# Shaping a Minibinder Against a Pseudomonas DUF1652 Protein

The binder covers an exposed β-strand of its target, a DUF1652 domain-containing protein from Pseudomonas, together with the loops and helix nearby. The strand offers backbone groups for hydrogen bonding and small side chains to pack against, while its surroundings carry several charged residues, mostly acidic.

Target sequence: MTHFTRGEIEALLQHNHPGFRFNCCRQLDGCYAISLRHPSQGRAPTTVVGISGEELCTAEQVESLGQELIRTYAAA

Starting binder, 83 residues: GPSLPPSRFLLSESAKRRVRATLERELPDLKDAELTFHRAVRYPGQPIVVPVDVRDKNGNEETFVFRSKAEGMWELLTPEQLQ

Computed backbone of the complex, before any changes:
């Protein structure tokens, strides 16, 4: 087992992006679902699914995911 | 009530890559096809399904449905499984 846990992923995302609120949940298929919102923007949260733990083994990988999530939120 | 409504989600980039890999393995003639991912759908207690529009090199379009499996894997559903 070489990837971060649900709580570690959530904490890293939250630390790196303090303007957003993240909620990370591990689903039955072993992948993660992450919801994110920006409290000051008054929008519904964006939820992204199918996130593989195999790509979340380093802080750099979690930051890369964070930027994907924020781009997804901005485009929504 | 009887059945609960489905939830809808956006598919991550890593999930999109895995779905494409399944498509190319199952239907090699669609290698390099243009894919458009719809929102993933989850009925309570069921695996996630994702409809994908596929446009081949000749401009022909078809929609395929993929269902999530364990460990981030996906399977292409047959017409019988879609009912």
């Amino acid at each position: 087992m070489t990837h971060f846990t649900r709580g570690e992923i959530e904490a890293l995302l939250q630390h790196n992006h303090p303007g957003f609120r993240f909620n990370c949940c591990r689903q039955l298929d072993g992948c993660y679902a992450i919801s994110l919102r920006h409290p000051s923007q008054g929008r519904a949260p964006t939820t992204v699914v199918g996130i593989s733990g195999e790509e979340l083994c380093t802080a750099e990988q979690v930051e890369s995911l964070g930027q994907e999530l924020i781009r997804t939120y901005a485009a929504a | 009530g009887p059945s609960l409504p489905p939830s809808r989600f956006l598919l991550s980039e890593s999930a999109k890559r895995r779905v494409r890999a399944t498509l190319e393995r199952e239907l090699p003639d669609l290698k390099d096809a243009e894919l458009t991912f719809h929102r993933a759908v989850r009925y309570p207690g069921q695996p996630i399904v994702v409809p994908v529009d596929v446009r081949d090199k000749n401009g022909n379009e078809e929609t395929f449905v993929f269902r999530s499996k364990a460990e981030g894997m996906w399977e292409l559903l047959t017409p019988e499984q879609l009912q």

All structures and binding outcomes described here are computed predictions, and none has been measured in an experiment.

At the start, the binder's first strand pairs with the target strand, and the backbones of binder Leu10 and Ser12 hold target Thr47 and Val49. The binder's first helix then passes over target Gly50, while a loop at binder Glu71 meets target Asp29. Each round alters the working design, meaning the best so far, and is judged against it.

## Round 1: Lysine 69 to glutamate

Changing binder lysine 69 to glutamate improves the modelled interface, and Glu69 enters the working design. This position on the fifth strand only grazes target Asp29 with either side chain. The contacts do not explain the gain, particularly as the new charge matches that of the aspartate.

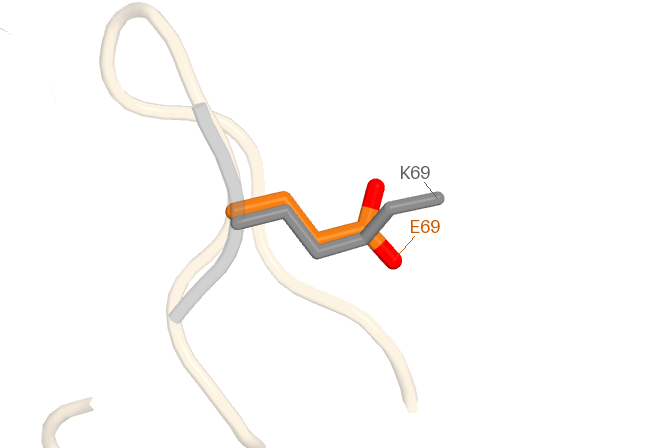
Lysine 69 to glutamate, with the old side chain gray and the new one orange; target residues, blue in the close-ups, are too distant to appear here. Here and below, any dashes link polar atoms that lie close in one sampled model; the text follows the consensus of the predictions, so the two can differ.

## Round 2: Leucine 10 to glutamine

With the replacement of leucine 10 to glutamine, the modelled interface deteriorates sharply, so leucine stays. Leu10 pairs its backbone with target Thr47 and Val49, whereas the variant cannot be placed reliably on the target. Glutamine has the same backbone groups, which suggests that its long polar side chain fits poorly beside the paired strands.

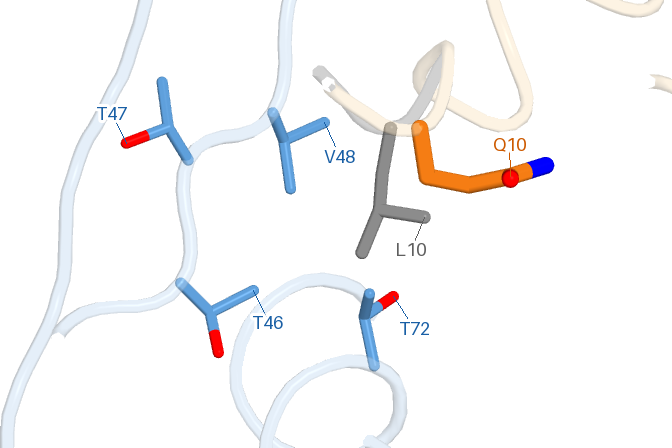
Leucine 10 to glutamine, laid onto the earlier pose, with target Thr46, Thr47, Val48 and Thr72.

## Round 3: Phenylalanine 9 to tyrosine

Converting phenylalanine 9 to tyrosine gives a design predicted to bind more tightly, and the replacement is kept. From the first strand, either ring rests against target Thr47 and Val49. Tyrosine's hydroxyl may suit a partly exposed site, although no new contact accounts for the benefit.

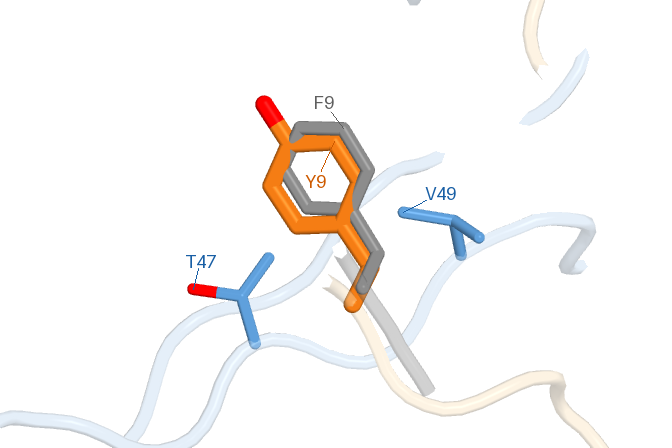
Phenylalanine 9 to tyrosine beside target Thr47 and Val49.

## Round 4: Positions 9, 18 and 72

This round changes tyrosine 9 to threonine, arginine 18 to leucine and glycine 72 to methionine. The variant is predicted to bind more weakly and is set aside.

Thr9 still meets target Val49 but no longer packs against Thr47. In the helix, Leu18 gives up arginine's hydrogen bond to target Ser52 and salt bridge to Glu54, and binder Arg17 loses its bridge to target Glu55. In exchange, Met72 on the sixth strand lies against target Ser52, and binder Arg8 hydrogen bonds to target Pro45 and Thr46. The lost packing and charge pairing probably outweigh these gains, but no single replacement can be blamed.

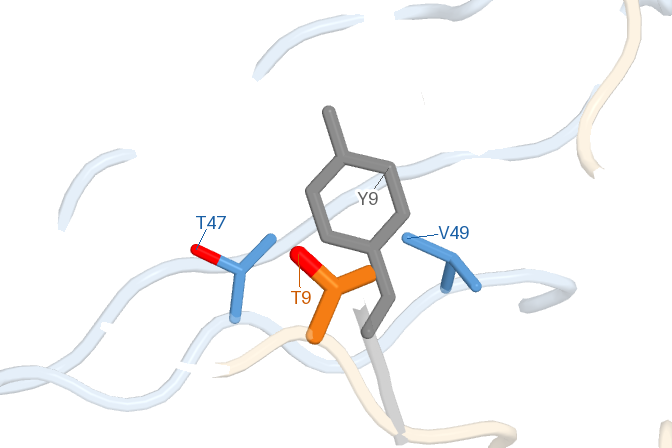
Tyrosine 9 to threonine, with target Thr47 and Val49.

## Round 5: Alanine 70 to methionine

Predicted binding is about the same after changing alanine 70 to methionine, so the working design keeps alanine. Ala70, on the fifth strand, scarcely reaches target Asp29, while the longer methionine lies against both Leu28 and Asp29. Added contact does not necessarily make a better interface.

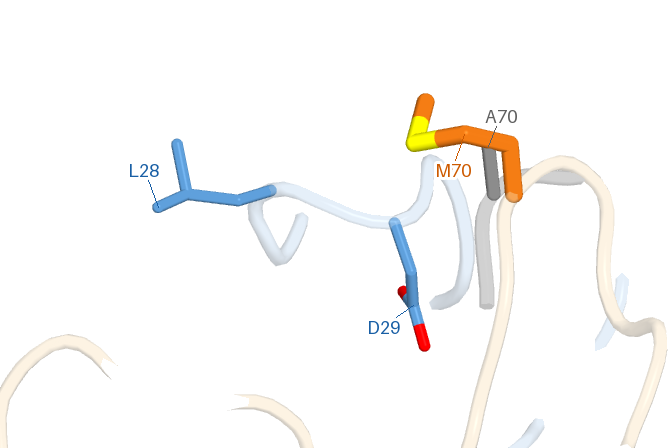
Alanine 70 to methionine near target Leu28 and Asp29.

## Round 6: Positions 10, 12 and 70

The replacements are leucine 10 to tryptophan, serine 12 to lysine and alanine 70 to arginine. The modelled interface deteriorates severely, and none is retained.

In the working design, Leu10 pairs with the target strand and touches target Thr72. Ser12 hydrogen bonds to target Val49 and Gly50 and nestles against Ile51, while Ala70 merely skims Asp29. The variant has no dependable binding arrangement. Crowding at positions 10 and 12 is a plausible cause, though the individual effects cannot be separated.

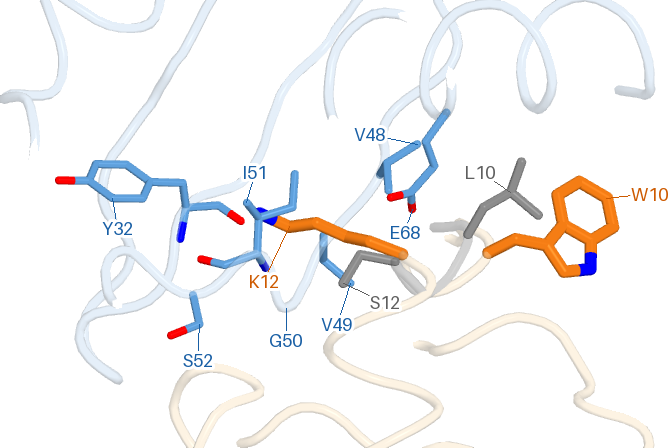
Leucine 10 to tryptophan and serine 12 to lysine, laid onto the earlier pose, with target Tyr32, Val48 through Ser52, and Glu68.

## Round 7: Positions 9, 13 and 71

Combining tyrosine 9 to phenylalanine, glutamate 13 to proline and glutamate 71 to glycine yields a variant predicted to bind far more weakly. It is discarded.

Beforehand, Tyr9 covers target Thr47 and Val49, Glu13 hydrogen bonds through its backbone to target Glu68, and Glu71 pairs its backbone with target Asp29. Afterwards, the binder's placement is uncertain. Proline is a reasonable suspect, since it lacks the amide hydrogen that position 13, at the start of the helix, presumably donates to Glu68. The other replacements may also contribute.

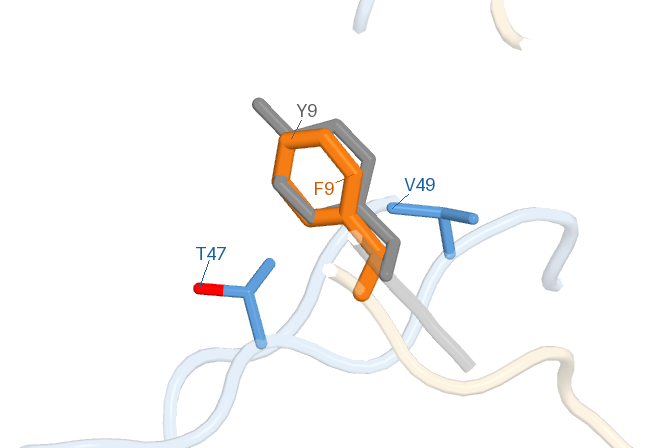
Tyrosine 9 to phenylalanine alongside target Thr47 and Val49.

## Round 8: Positions 10, 16 and 71

This round changes leucine 10 to asparagine, lysine 16 to glutamine and glutamate 71 to glycine. The modelled interface improves, and all three pass into the working design.

Asn10 preserves the strand pairing and the contact with target Thr72, adds a side-chain hydrogen bond to the Thr47 backbone, and fits against Val48. Being one methylene shorter than glutamine may let it place its amide where the glutamine of round 2 cannot. Helix position 16 has no lasting target contact in either form, and Gly71 retains the backbone bond to target Asp29.

Elsewhere, binder Glu13 gains a salt bridge to target Arg71, while binder Arg42 loses a hydrogen bond to target Gln27. Asn10 offers the clearest explanation, but it is not tested alone.

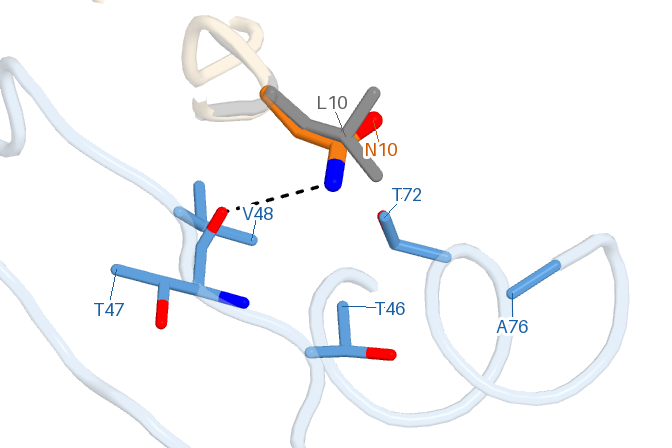
Leucine 10 to asparagine among target Thr46, Thr47, Val48, Thr72 and Ala76.

## Round 9: Positions 11, 36 and 51

Together, leucine 11 to valine, threonine 36 to aspartate and proline 51 to alanine weaken predicted binding and are dropped. Position 11, on the first strand, only brushes target Val48 and Val49 before and after. Binder positions 36 and 51, on the second and fourth strands, have no stable partner on the target. The contacts leave the loss unexplained, though an effect on the binder's own sheet is possible.

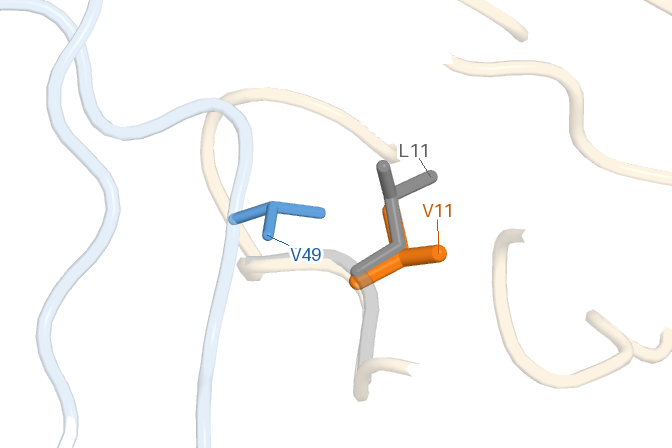
Leucine 11 to valine beside target Val49.

## Round 10: Glycine 45 to valine

Changing binder glycine 45 to valine makes the modelled interface deteriorate greatly, so glycine remains. Gly45 sits in a loop with a glancing contact to target Leu28, and Val45 makes no persistent contact. So small a difference hardly explains the result. The loop may need a backbone conformation that is easy for glycine and strained for β-branched valine.

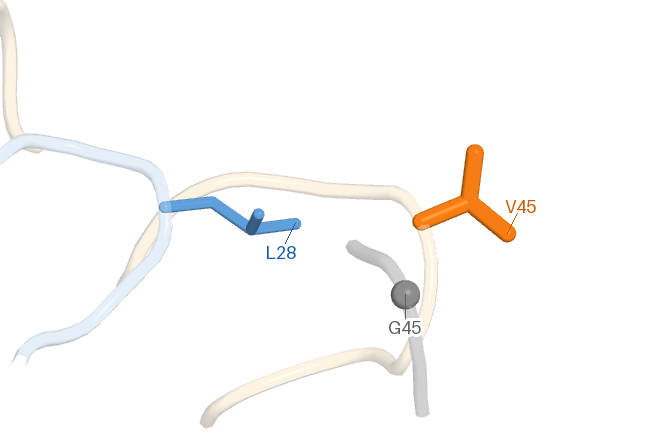
Glycine 45 to valine near target Leu28.

## Round 11: Leucine 11 to valine

On its own, leucine 11 to valine leaves predicted binding essentially unchanged and is not adopted. Contact with target Val48 and Val49 stays marginal. Binder Ser14 gains a hydrogen bond to target Glu55, and binder Arg18 a salt bridge to target Glu54, without evident benefit. The loss in round 9 therefore probably involves Asp36, Ala51 or the combination.

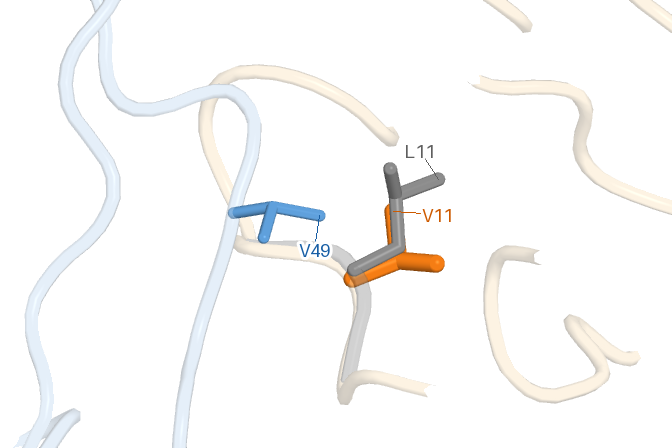
Leucine 11 to valine, with target Val49.

## Round 12: Leucine 27 to lysine

The modelled interface holds steady on changing binder leucine 27 to lysine, and the working design stays as it is. Neither side chain engages the target from this loop, which may be why the added charge is tolerated.

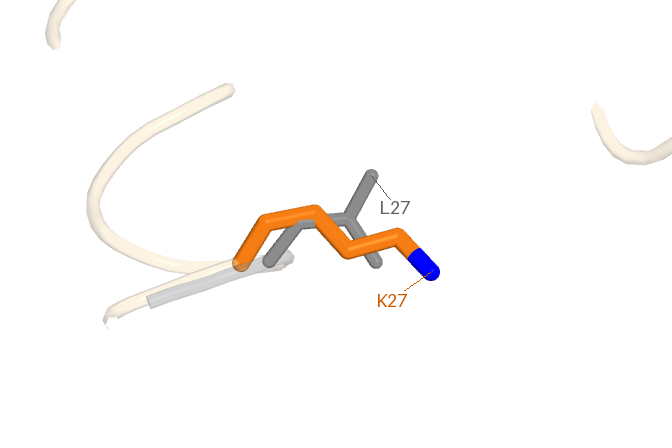
Leucine 27 to lysine, with no target residue close enough to draw.

## Round 13: Serine 3 to asparagine

Serine 3 to asparagine makes no appreciable difference to predicted binding and is not carried forward. One small polar residue replaces another in the binder's N-terminal loop, and neither forms a consistent contact with the target.

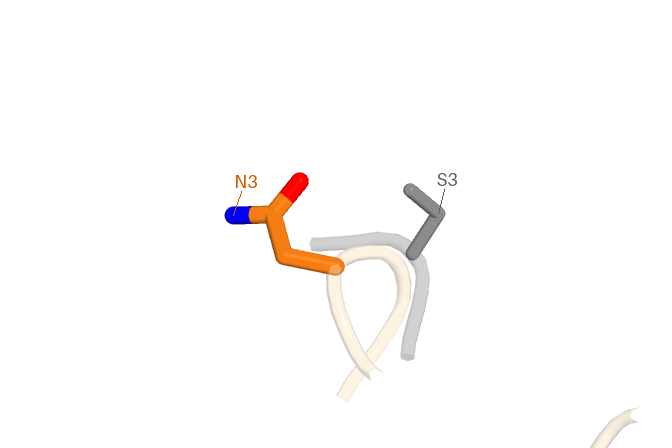
Serine 3 to asparagine, with no target residue within drawing range.

## Round 14: Positions 9, 10 and 81

With tyrosine 9 to phenylalanine, asparagine 10 to leucine and glutamine 81 to glutamate, the design is predicted to bind much more weakly. The working design is unchanged.

Phe9 still covers target Thr47 and Val49. Leu10 keeps the strand pairing and the Thr72 contact, but lacks asparagine's side-chain bond to Thr47 and its packing against Val48. Binder Ser12 also loses touch with target Ile51. Loop position 81 has no steady target contact either way. The result fits the view that Tyr9 and Asn10 matter, without showing each one's share or excluding an effect of Glu81.

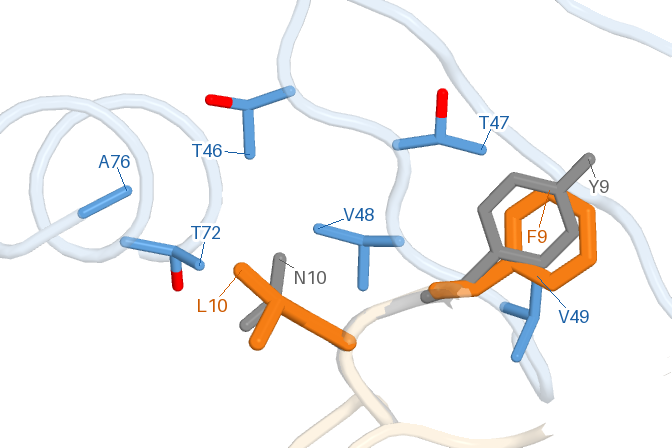
Asparagine 10 to leucine and tyrosine 9 to phenylalanine, with target Thr46 through Val49, Thr72 and Ala76.

## Round 15: Positions 22, 42 and 61

The replacements are threonine 22 to valine, arginine 42 to glutamine and glutamate 61 to valine. The variant is predicted to bind more tightly and becomes the working design.

On the third strand, Gln42 hydrogen bonds to target Gln27, restoring a link that Arg42 loses in round 8. Glutamine amides can both donate and accept hydrogen bonds, making them natural partners. Positions 22, in the first helix, and 61, on the fifth strand, have no lasting target contact before or after. The new bond is the visible gain, but the valines could help through the binder's fold.

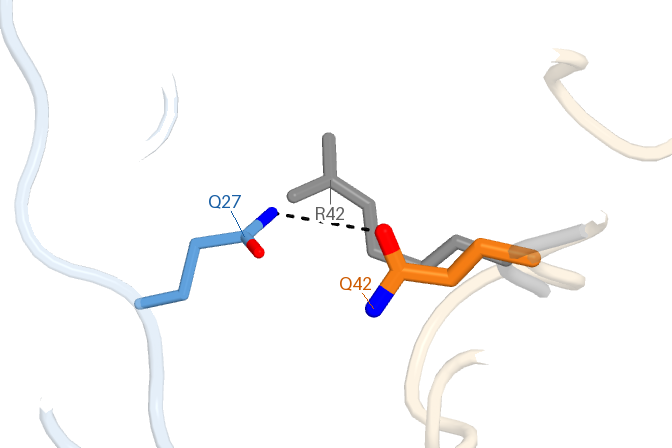
Arginine 42 to glutamine beside target Gln27.

## Round 16: Tyrosine 9 to leucine

After changing tyrosine 9 to leucine, the modelled interface is about as good as before, and tyrosine stays. Leucine covers the same target residues, Thr47 and Val49, although binder Arg18 loses its salt bridge to target Glu55. In this background, a sizeable aliphatic side chain apparently serves as well as a ring.

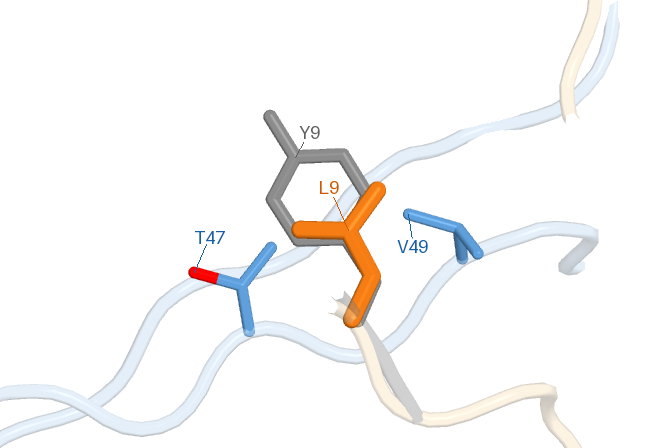
Tyrosine 9 to leucine, with target Thr47 and Val49.

## Round 17: Alanine 15 to valine

Alanine 15 to valine produces a design predicted to bind far more weakly, so alanine is retained. Both residues sit where the helix meets target Gly50. With valine, however, binder Asn10 and Ser12 lose their side-chain bonds to the backbones of target Thr47 and Val49, respectively, and binder Arg17 loses its salt bridge to target Glu55. The extra bulk probably wedges the helix outward and disturbs its neighbours.

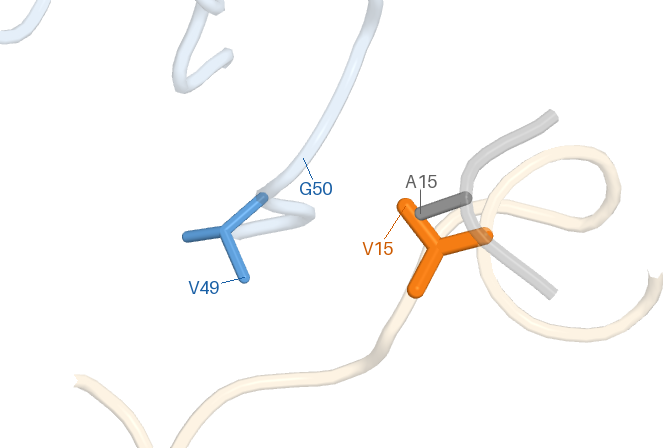
Alanine 15 to valine near target Val49 and Gly50.

## Round 18: Leucine 11 to valine

Tried in the current working design, leucine 11 to valine has little effect on the modelled interface and is left out. Either residue only skims target Val48 and Val49. Binder Arg18 loses its bridge to target Glu55, and binder Gln42 its bond to target Gln27, suggesting that neither link is indispensable.

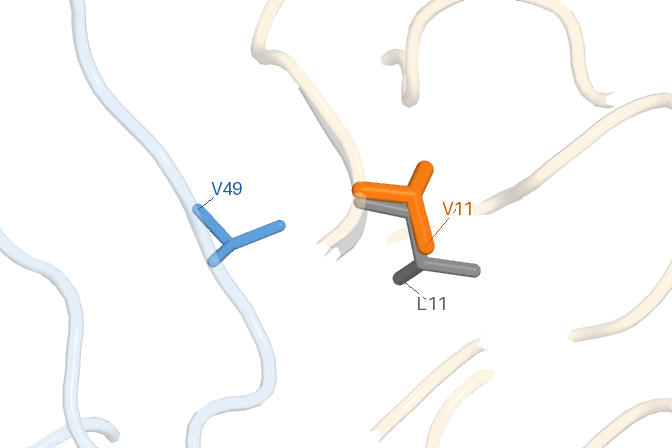
Leucine 11 to valine next to target Val49.

## The resulting design

The best design overall comes from round 15 and is predicted to bind far more tightly than the start, with a confidently modelled interface. It carries Tyr9, Asn10, Gln16, Val22, Gln42, Val61, Glu69 and Gly71.

Final sequence: GPSLPPSRYNLSESAQRRVRAVLERELPDLKDAELTFHRAVQYPGQPIVVPVDVRDKNGNVETFVFRSEAGGMWELLTPEQLQ

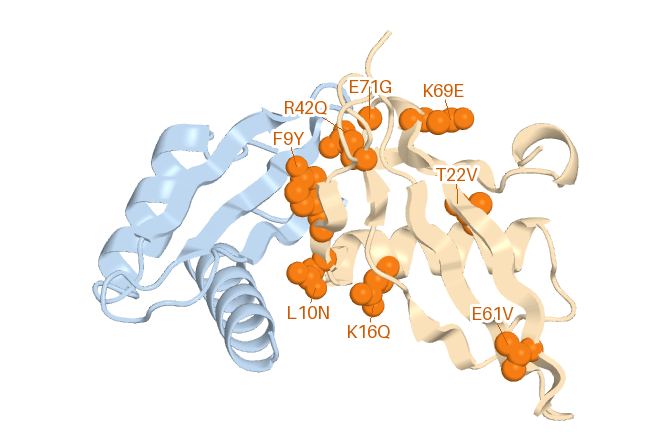
The final complex, with the target pale blue, the binder pale orange and side chains that differ from the start as orange spheres.

## What this target wants from a binder

The predictions favor a binder strand that pairs with the target backbone at Thr47 and Val49. Binder position 9 suits a large side chain covering both residues: tyrosine does better than phenylalanine, and leucine matches tyrosine where tested. At position 10, leucine is workable, but asparagine appears preferable, probably because its short amide also bonds to the target backbone. Serine at position 12 extends this network to target Gly50, against which a small alanine at position 15 is favored.

Around this core, the best model places binder Glu13 against target Glu68 and Arg71, binder Arg17 and Arg18 opposite target Glu55, and hydrophobic binder Ile48 on target Val49. At the edge, binder Gln42 reaches target Gln27, and position 71 needs only its backbone to hold target Asp29.

The predictions argue most clearly against glutamine at binder position 10 and valine at positions 15 or 45. Bulky residues at 10 and 12, proline at 13, and threonine at 9 with leucine at 18 also look unfavorable, though that evidence comes from combined replacements. Overall, the models favor a close fit along the target strand over extra bulk at its margins.